Q: The target is a DUF192 domain-containing protein from Castellaniella.

Target sequence: MRLYCARSFAARLLGLRLWPDWGVRPRGLLLPECRAVHTLGLAQSVDLVFLDAAGRIVAARRQAGPGGYVFCRRARAVVELPAGYCARPDWRAQVEAAGRARKIVV

Starting minibinder sequence: SAEEILLKTLSGETRKEFFKLKEKLKKEVKEARKKEKSKKEFIQAVKKISDKHEKKLKKLESKMPDPWFFIPVMAKILLSIYQ

Here is the predicted structure of the unmutated complex.
């Protein structure tokens, strides 16, 4: 799995809304220096994974619905994923590995 | 509200900067909402508006004593008109 990294304000604001038509291939967005995610204007649910400073998973929120706000005090980054990604076998290892891997900056 | 929490700790100068940018963004988003026929097109217009004002947005964010609400507050300003 390949992650985009949100460095622009627009990417941090809009998140996965910028990629509404990426189909079935799993793609994700890393929000660095982030503890909270809004879901305003989302057309569908997303999976959220909260990472600490070491890139370890400290929480996950499956099927986060539109119009919400999710906060995790221990988080230092968030990964936004298509809904259902966190139901896959080995999703934790894949997310942590992707978090350490080279990313496409947006 | 998240906006009230955010504004509570700001200096008068920073609060004035916030409201000036808020009013400019509301005007631009309202115009974009009139022009764009689909949600996808509207999201792209919001992206352009955000990119246009990126330096001011990041500068304001850096002035927040507790910045965790800044993105949600800006999202409400920029996206709620599409409801």
């Amino acid at each position: 799995m390949r992650l985009y990294c949100a460095r622009s304000f627009a990417a941090r604001l809009l998140g996965l809304r910028l990629w509404p038509d990426w189909g079935v291939r799993p793609r994700g967005l890393l929000l660095p220096e982030c503890r909270a995610v809004h879901t305003l204007g989302l057309a569908q649910s997303v999976d959220l994974v909260f990472l600490d400073a070491a890139g370890r998973i400290v929480a996950a929120r499956r099927q986060a619905g539109p119009g919400g706000y999710v906060f995790c005090r221990r988080a230092r980054a968030v990964v936004e994923l298509p809904a259902g990604y966190c139901a896959r076998p080995d999703w934790r290892a894949q997310v942590e590995a992707a978090g350490r891997a080279r990313k496409i900056v947006v | 509200s998240a906006e009230e929490i955010l504004l509570k700790t700001l200096s008068g100068e920073t609060r004035k900067e916030f409201f000036k940018l808020k009013e400019k963004l509301k005007k631009e988003v309202k115009e974009a909402r009139k022009k764009e026929k689909s949600k996808k097109e509207f999201i792209q217009a919001v992206k352009k508006i955000s990119d246009k004002h990126e330096k001011k947005l990041k500068k304001l964010e850096s002035k927040m004593p507790d910045p965790w609400f800044f993105i949600p507050v800006m999202a409400k300003i920029l996206l709620s008109i599409y409801q």

A: Every structure and outcome here is computed, and none is measured.

Q: Ser50, in binder helix 3, rests against target Ala10. Does the S50W variant bind more tightly than the starting sequence?

A: No, it is predicted to bind less tightly. Tryptophan reaches target Phe9, Ala10 and Leu13, but binder Trp68 leaves target Cys34 and Arg35. The bulky ring may shift how the binder sits.

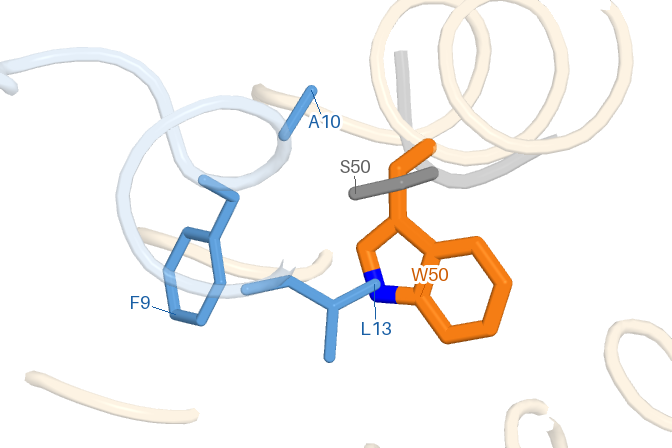
S50W beside target Phe9, Ala10 and Leu13, with the old side chain gray, the new one orange and target residues blue. Dashes in these pictures mark polar contacts in a single prediction; the text follows the consensus of the predictions, so the two can differ.

Q: In helix 3, Lys47 touches target Leu14 and Leu18, and Glu61 forms a salt bridge with target Arg12. How does K47F/E61Q rate?

A: Neutral, most likely, by prediction. Phenylalanine keeps both leucines and adds target Ala10, while glutamine loses the bridge and only grazes target Phe9. A gain and a loss could be cancelling.

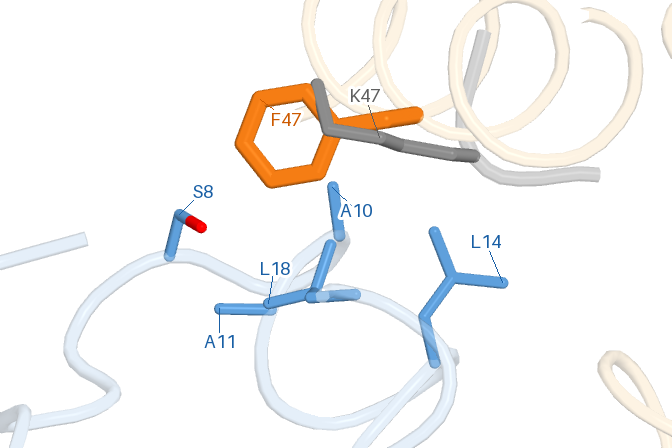
K47F near target Ala10, Leu14 and Leu18.

Q: Nearby, binder Ile43 lies against target Leu14 and Arg17. How does binding shift, if at all, with I43Q/K47V?

A: Predicted binding shifts downward. Gln43 only brushes the target, and Val47 trades the leucines for target Ala10. Uncovering this hydrophobic patch probably hurts, though neither mutation can be blamed alone.

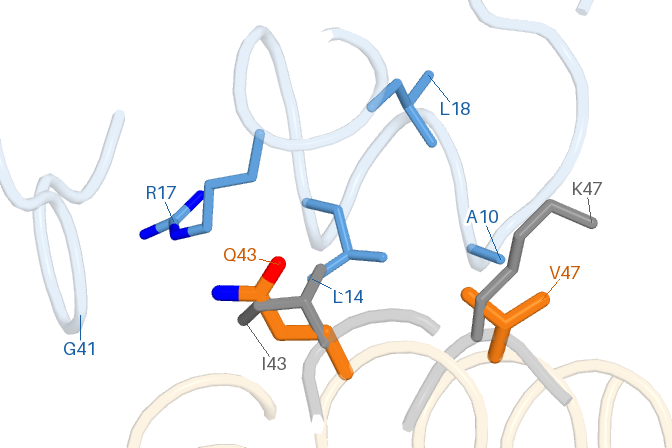
I43Q/K47V with target Ala10, Leu14, Arg17 and Leu18.

Q: Pro72, in binder helix 4, contacts target Tyr69. Does P72F bind more tightly than the parent sequence?

A: Yes, more tightly in the prediction, so it becomes the parent sequence. Phenylalanine spans target His38, Leu40 and Tyr69, apparently covering a surface that proline is too small to fill.

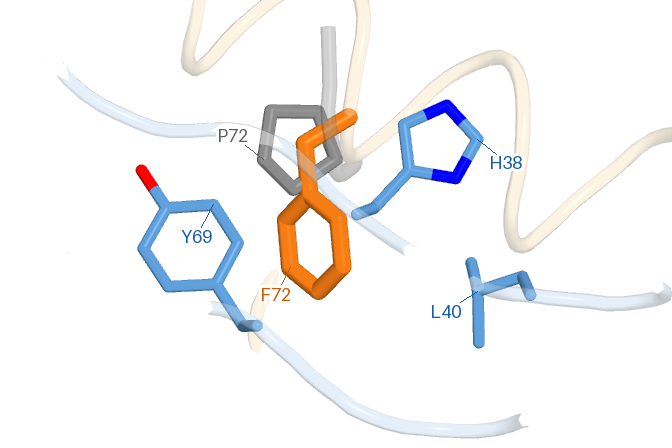
P72F with target His38, Leu40 and Tyr69.

Q: Lys40, in helix 3, touches target Pro20 and pairs with target Asp21. How would you rate K40Q?

A: It is expected to be neutral. Glutamine stays against Pro20 but loses the salt bridge, suggesting that this charge pair adds little.

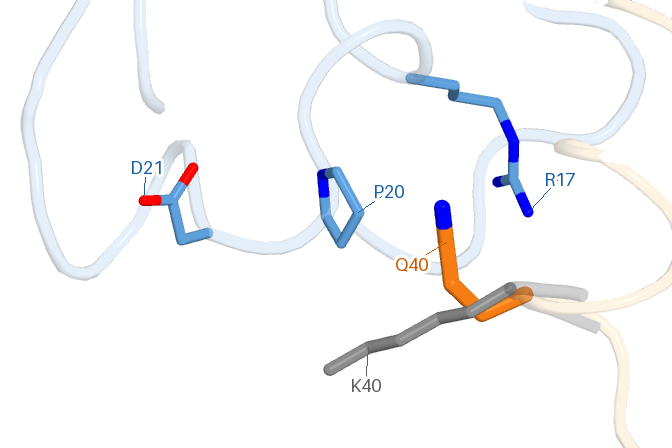
K40Q near target Pro20 and Asp21.

Q: Trp68, in helix 4, now contacts target Arg12, Leu31 and Cys34 and hydrogen-bonds to the target backbone at Glu33. Does binding shift with W68Y?

A: No shift is predicted. Tyrosine retains only Arg12 and Cys34, so the extra reach of tryptophan seems dispensable.

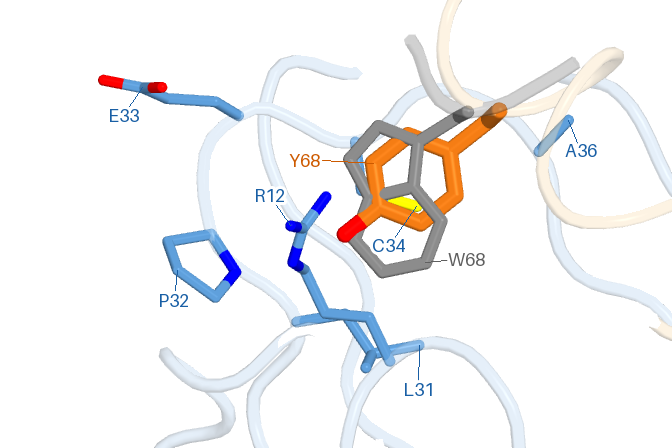
W68Y with target Arg12, Leu31, Glu33 and Cys34.

Q: In helix 3, Glu54 and Lys58 touch target Ser8 and hydrogen-bond to the target backbone at Phe9 and Arg7, respectively. Lys58 also sits near positively charged target Arg12. Does E54D/K58Q bind more tightly than the parent sequence?

A: No, about as tightly, as modelled. Both hydrogen bonds survive, while the Ser8 contacts and the like-charge pairing disappear, perhaps offsetting each other.

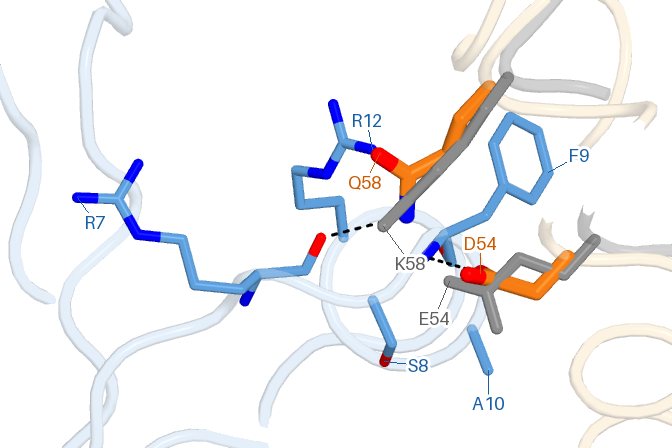
E54D/K58Q beside target Arg7, Ser8, Phe9 and Arg12.

Q: Ile71, in helix 4, nestles against target Phe9, Arg12 and Leu13. How does E54P/I71V rate, changing it along with that hydrogen-bonding glutamate?

A: Most likely neutral for predicted binding. Val71 keeps the same partners, Pro54 makes no lasting contact, and binder Ala75 and Leu79 pick up target Leu13. Hydrogen bonds to the target backbone at Arg7, Phe9 and Gly41 vanish, so added nonpolar contact may compensate.

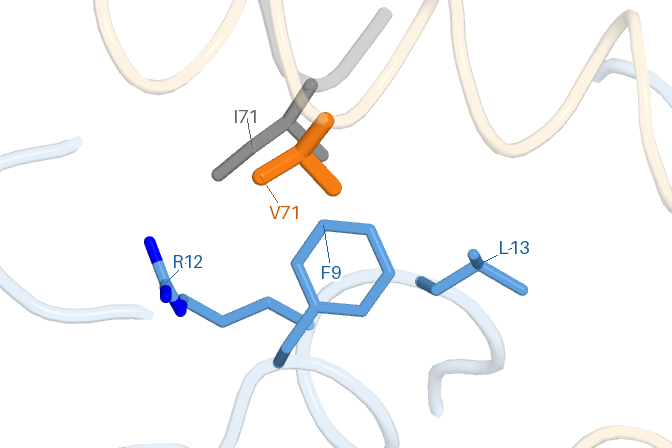
I71V against target Phe9, Arg12 and Leu13.

Q: Phe70, in helix 4, leans on target Phe9. Which way, if any, does F70Y move binding?

A: Computed binding stays about level. Tyrosine keeps the Phe9 contact, so either aromatic ring appears to serve.

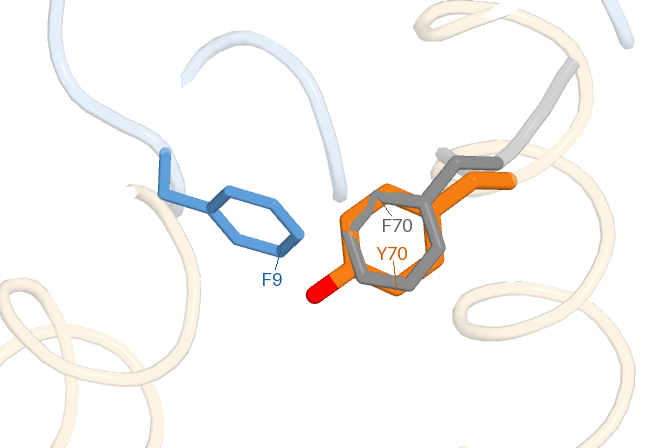
F70Y beside target Phe9.

Q: Further along that helix, Leu79 touches target Leu40. Does L79I bind more tightly than the parent sequence?

A: No, predicted binding is much the same. Isoleucine meets target Leu14 and Arg17 instead, plausibly an even trade.

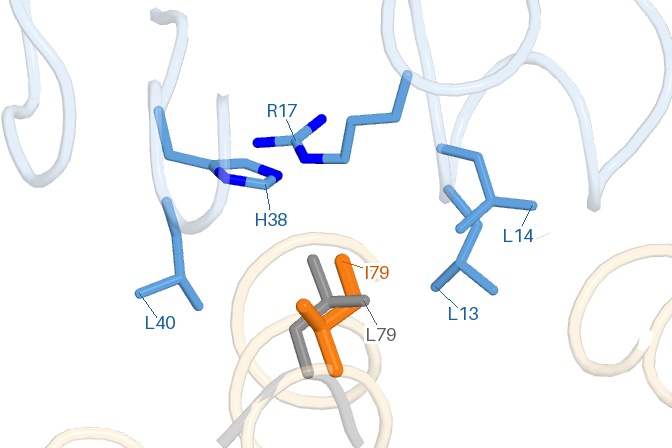
L79I with target Leu14, Arg17 and Leu40.

Q: In helix 3, Lys39 touches target Gly41 and hydrogen-bonds to its backbone, while Lys40 engages target Pro20 and Asp21. How do you rate K39L/K40V?

A: Beneficial, the prediction suggests, and both mutations join the parent sequence. Leu39 only skims target Gly41 and Ala43, and Val40 keeps Pro20 without the salt bridge. These contacts don't explain the gain, and neither mutation can take sole credit.

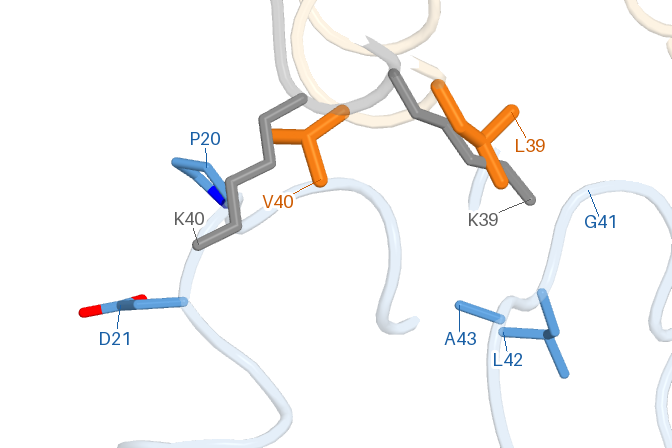
K39L/K40V near target Pro20, Asp21, Gly41 and Ala43.

Q: Met74, in helix 4, makes only glancing contact with target Phe9 and Leu13. Does M74V shift binding?

A: Modelled binding doesn't shift. Valine sits more firmly against both residues, but closer contact here seems to add little.

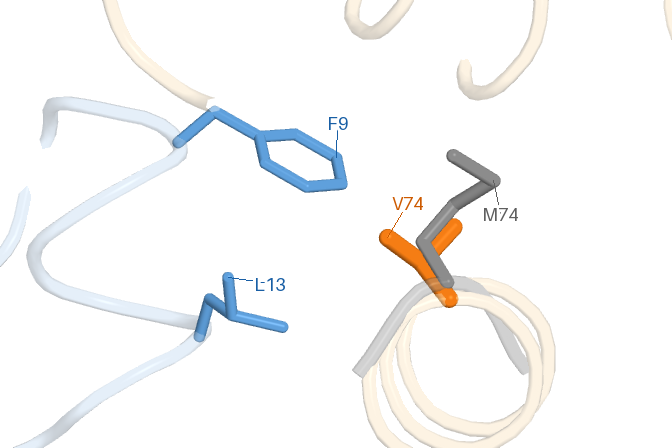
M74V with target Phe9 and Leu13.

Q: Binder Phe72 covers target His38, Leu40 and Tyr69. Does F72Q bind more tightly than the parent sequence?

A: No, less tightly, by prediction. Glutamine keeps His38 and hydrogen-bonds to the target backbone at Ala36, but gives up Leu40 and Tyr69. The polar bond probably cannot replace the ring's broad coverage.

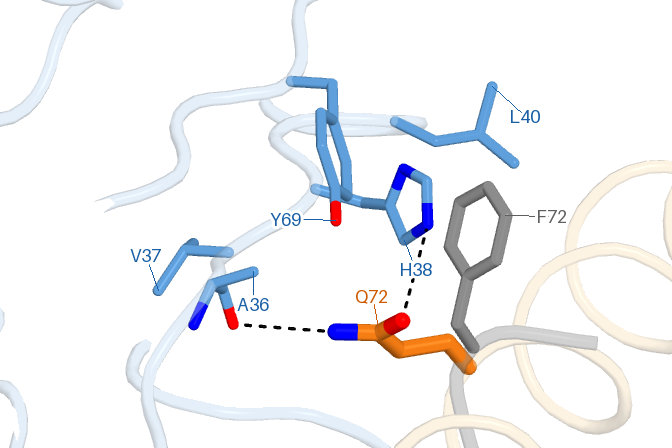
F72Q among target Ala36, His38, Leu40 and Tyr69.

Q: Binder Trp68 lies against target Arg12, Leu31 and Cys34, here hydrogen-bonding to the target backbone at Pro32 and Glu33. What is your rating of W68D?

A: It is predicted to be beneficial, and it enters the parent sequence. Aspartate forms a salt bridge with Arg12, keeps Cys34 and hydrogen-bonds to the target backbone at Arg35. A small acid likely complements the arginine and nearby backbone better than an aromatic ring does.

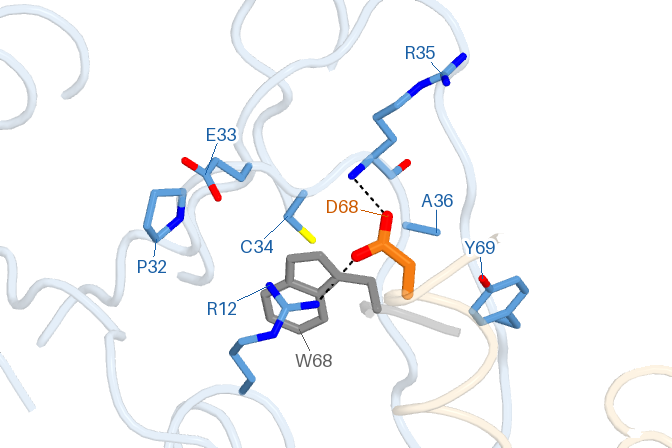
W68D with target Arg12, Cys34 and Arg35.

Q: With binder Asp68 making those contacts and Phe70 resting on target Phe9, how does binding respond to D68Q/F70V?

A: Predicted binding shifts sharply downward. Gln68 touches target Cys34 and Ala36 but lacks the salt bridge and backbone bond, and Val70 has no consistent partner on the target. Either loss could contribute.

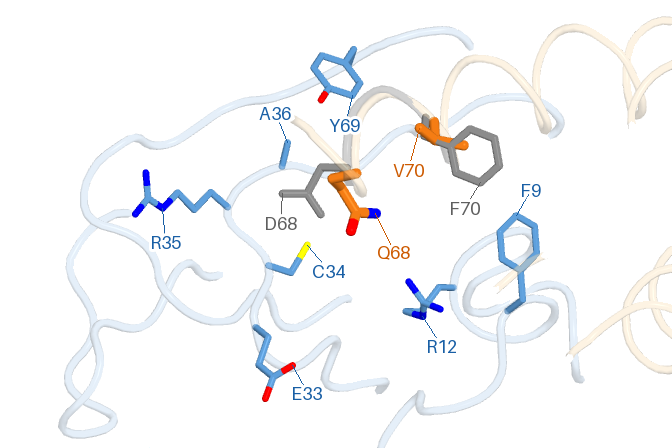
D68Q/F70V near target Phe9, Arg12, Cys34 and Ala36.

Q: D68V changes only the aspartate that engages target Arg12, Cys34 and Arg35. Does it bind more tightly than the parent sequence?

A: No, far less tightly in the prediction. Valine contacts just target Ala36. Since binder Phe70 remains, losing the aspartate's polar interactions appears sufficient for a large drop.

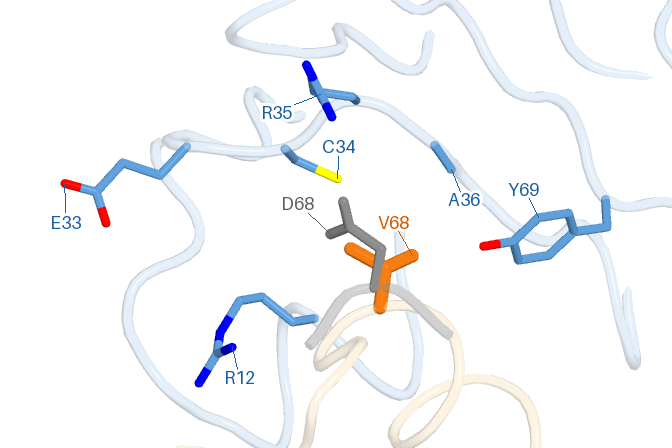
D68V with target Arg12, Cys34, Arg35 and Ala36.

Q: Which variant comes out best overall?

A: The one carrying K39L/K40V/W68D/P72F, which is predicted to bind far better than the starting sequence, with a confidently modelled interface.

Its sequence: SAEEILLKTLSGETRKEFFKLKEKLKKEVKEARKKEKSLVEFIQAVKKISDKHEKKLKKLESKMPDPDFFIFVMAKILLSIYQ

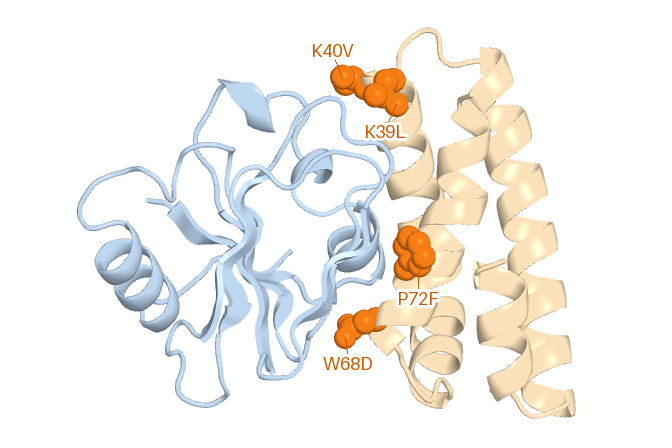
The whole final complex, with the target pale blue, the binder pale orange and the K39L/K40V/W68D/P72F side chains as orange spheres.

Q: What does this target want from a binder?

A: In binder helix 4, the predictions favor aspartate at 68, facing target Arg12 and the Arg35 backbone, and phenylalanine at 72, across target His38, Leu40 and Tyr69. Between them, an aromatic ring at 70 and a branched hydrophobic residue at 71 cover target Phe9.

In helix 3, they favor isoleucine at 43 and a long or aromatic side chain at 47 over the target patch around Leu14 and Leu18, with a small serine at 50 beside target Ala10. Leu39 and Val40 are preferred as a pair, for unclear reasons. Binder positions 54, 58, 74 and 79 tolerate the mutations tried.

The predictions argue against tryptophan at 50, glutamine at 72, the I43Q/K47V pair and, above all, exchanging Asp68 for a neutral residue such as valine that loses its salt bridge and backbone hydrogen bond.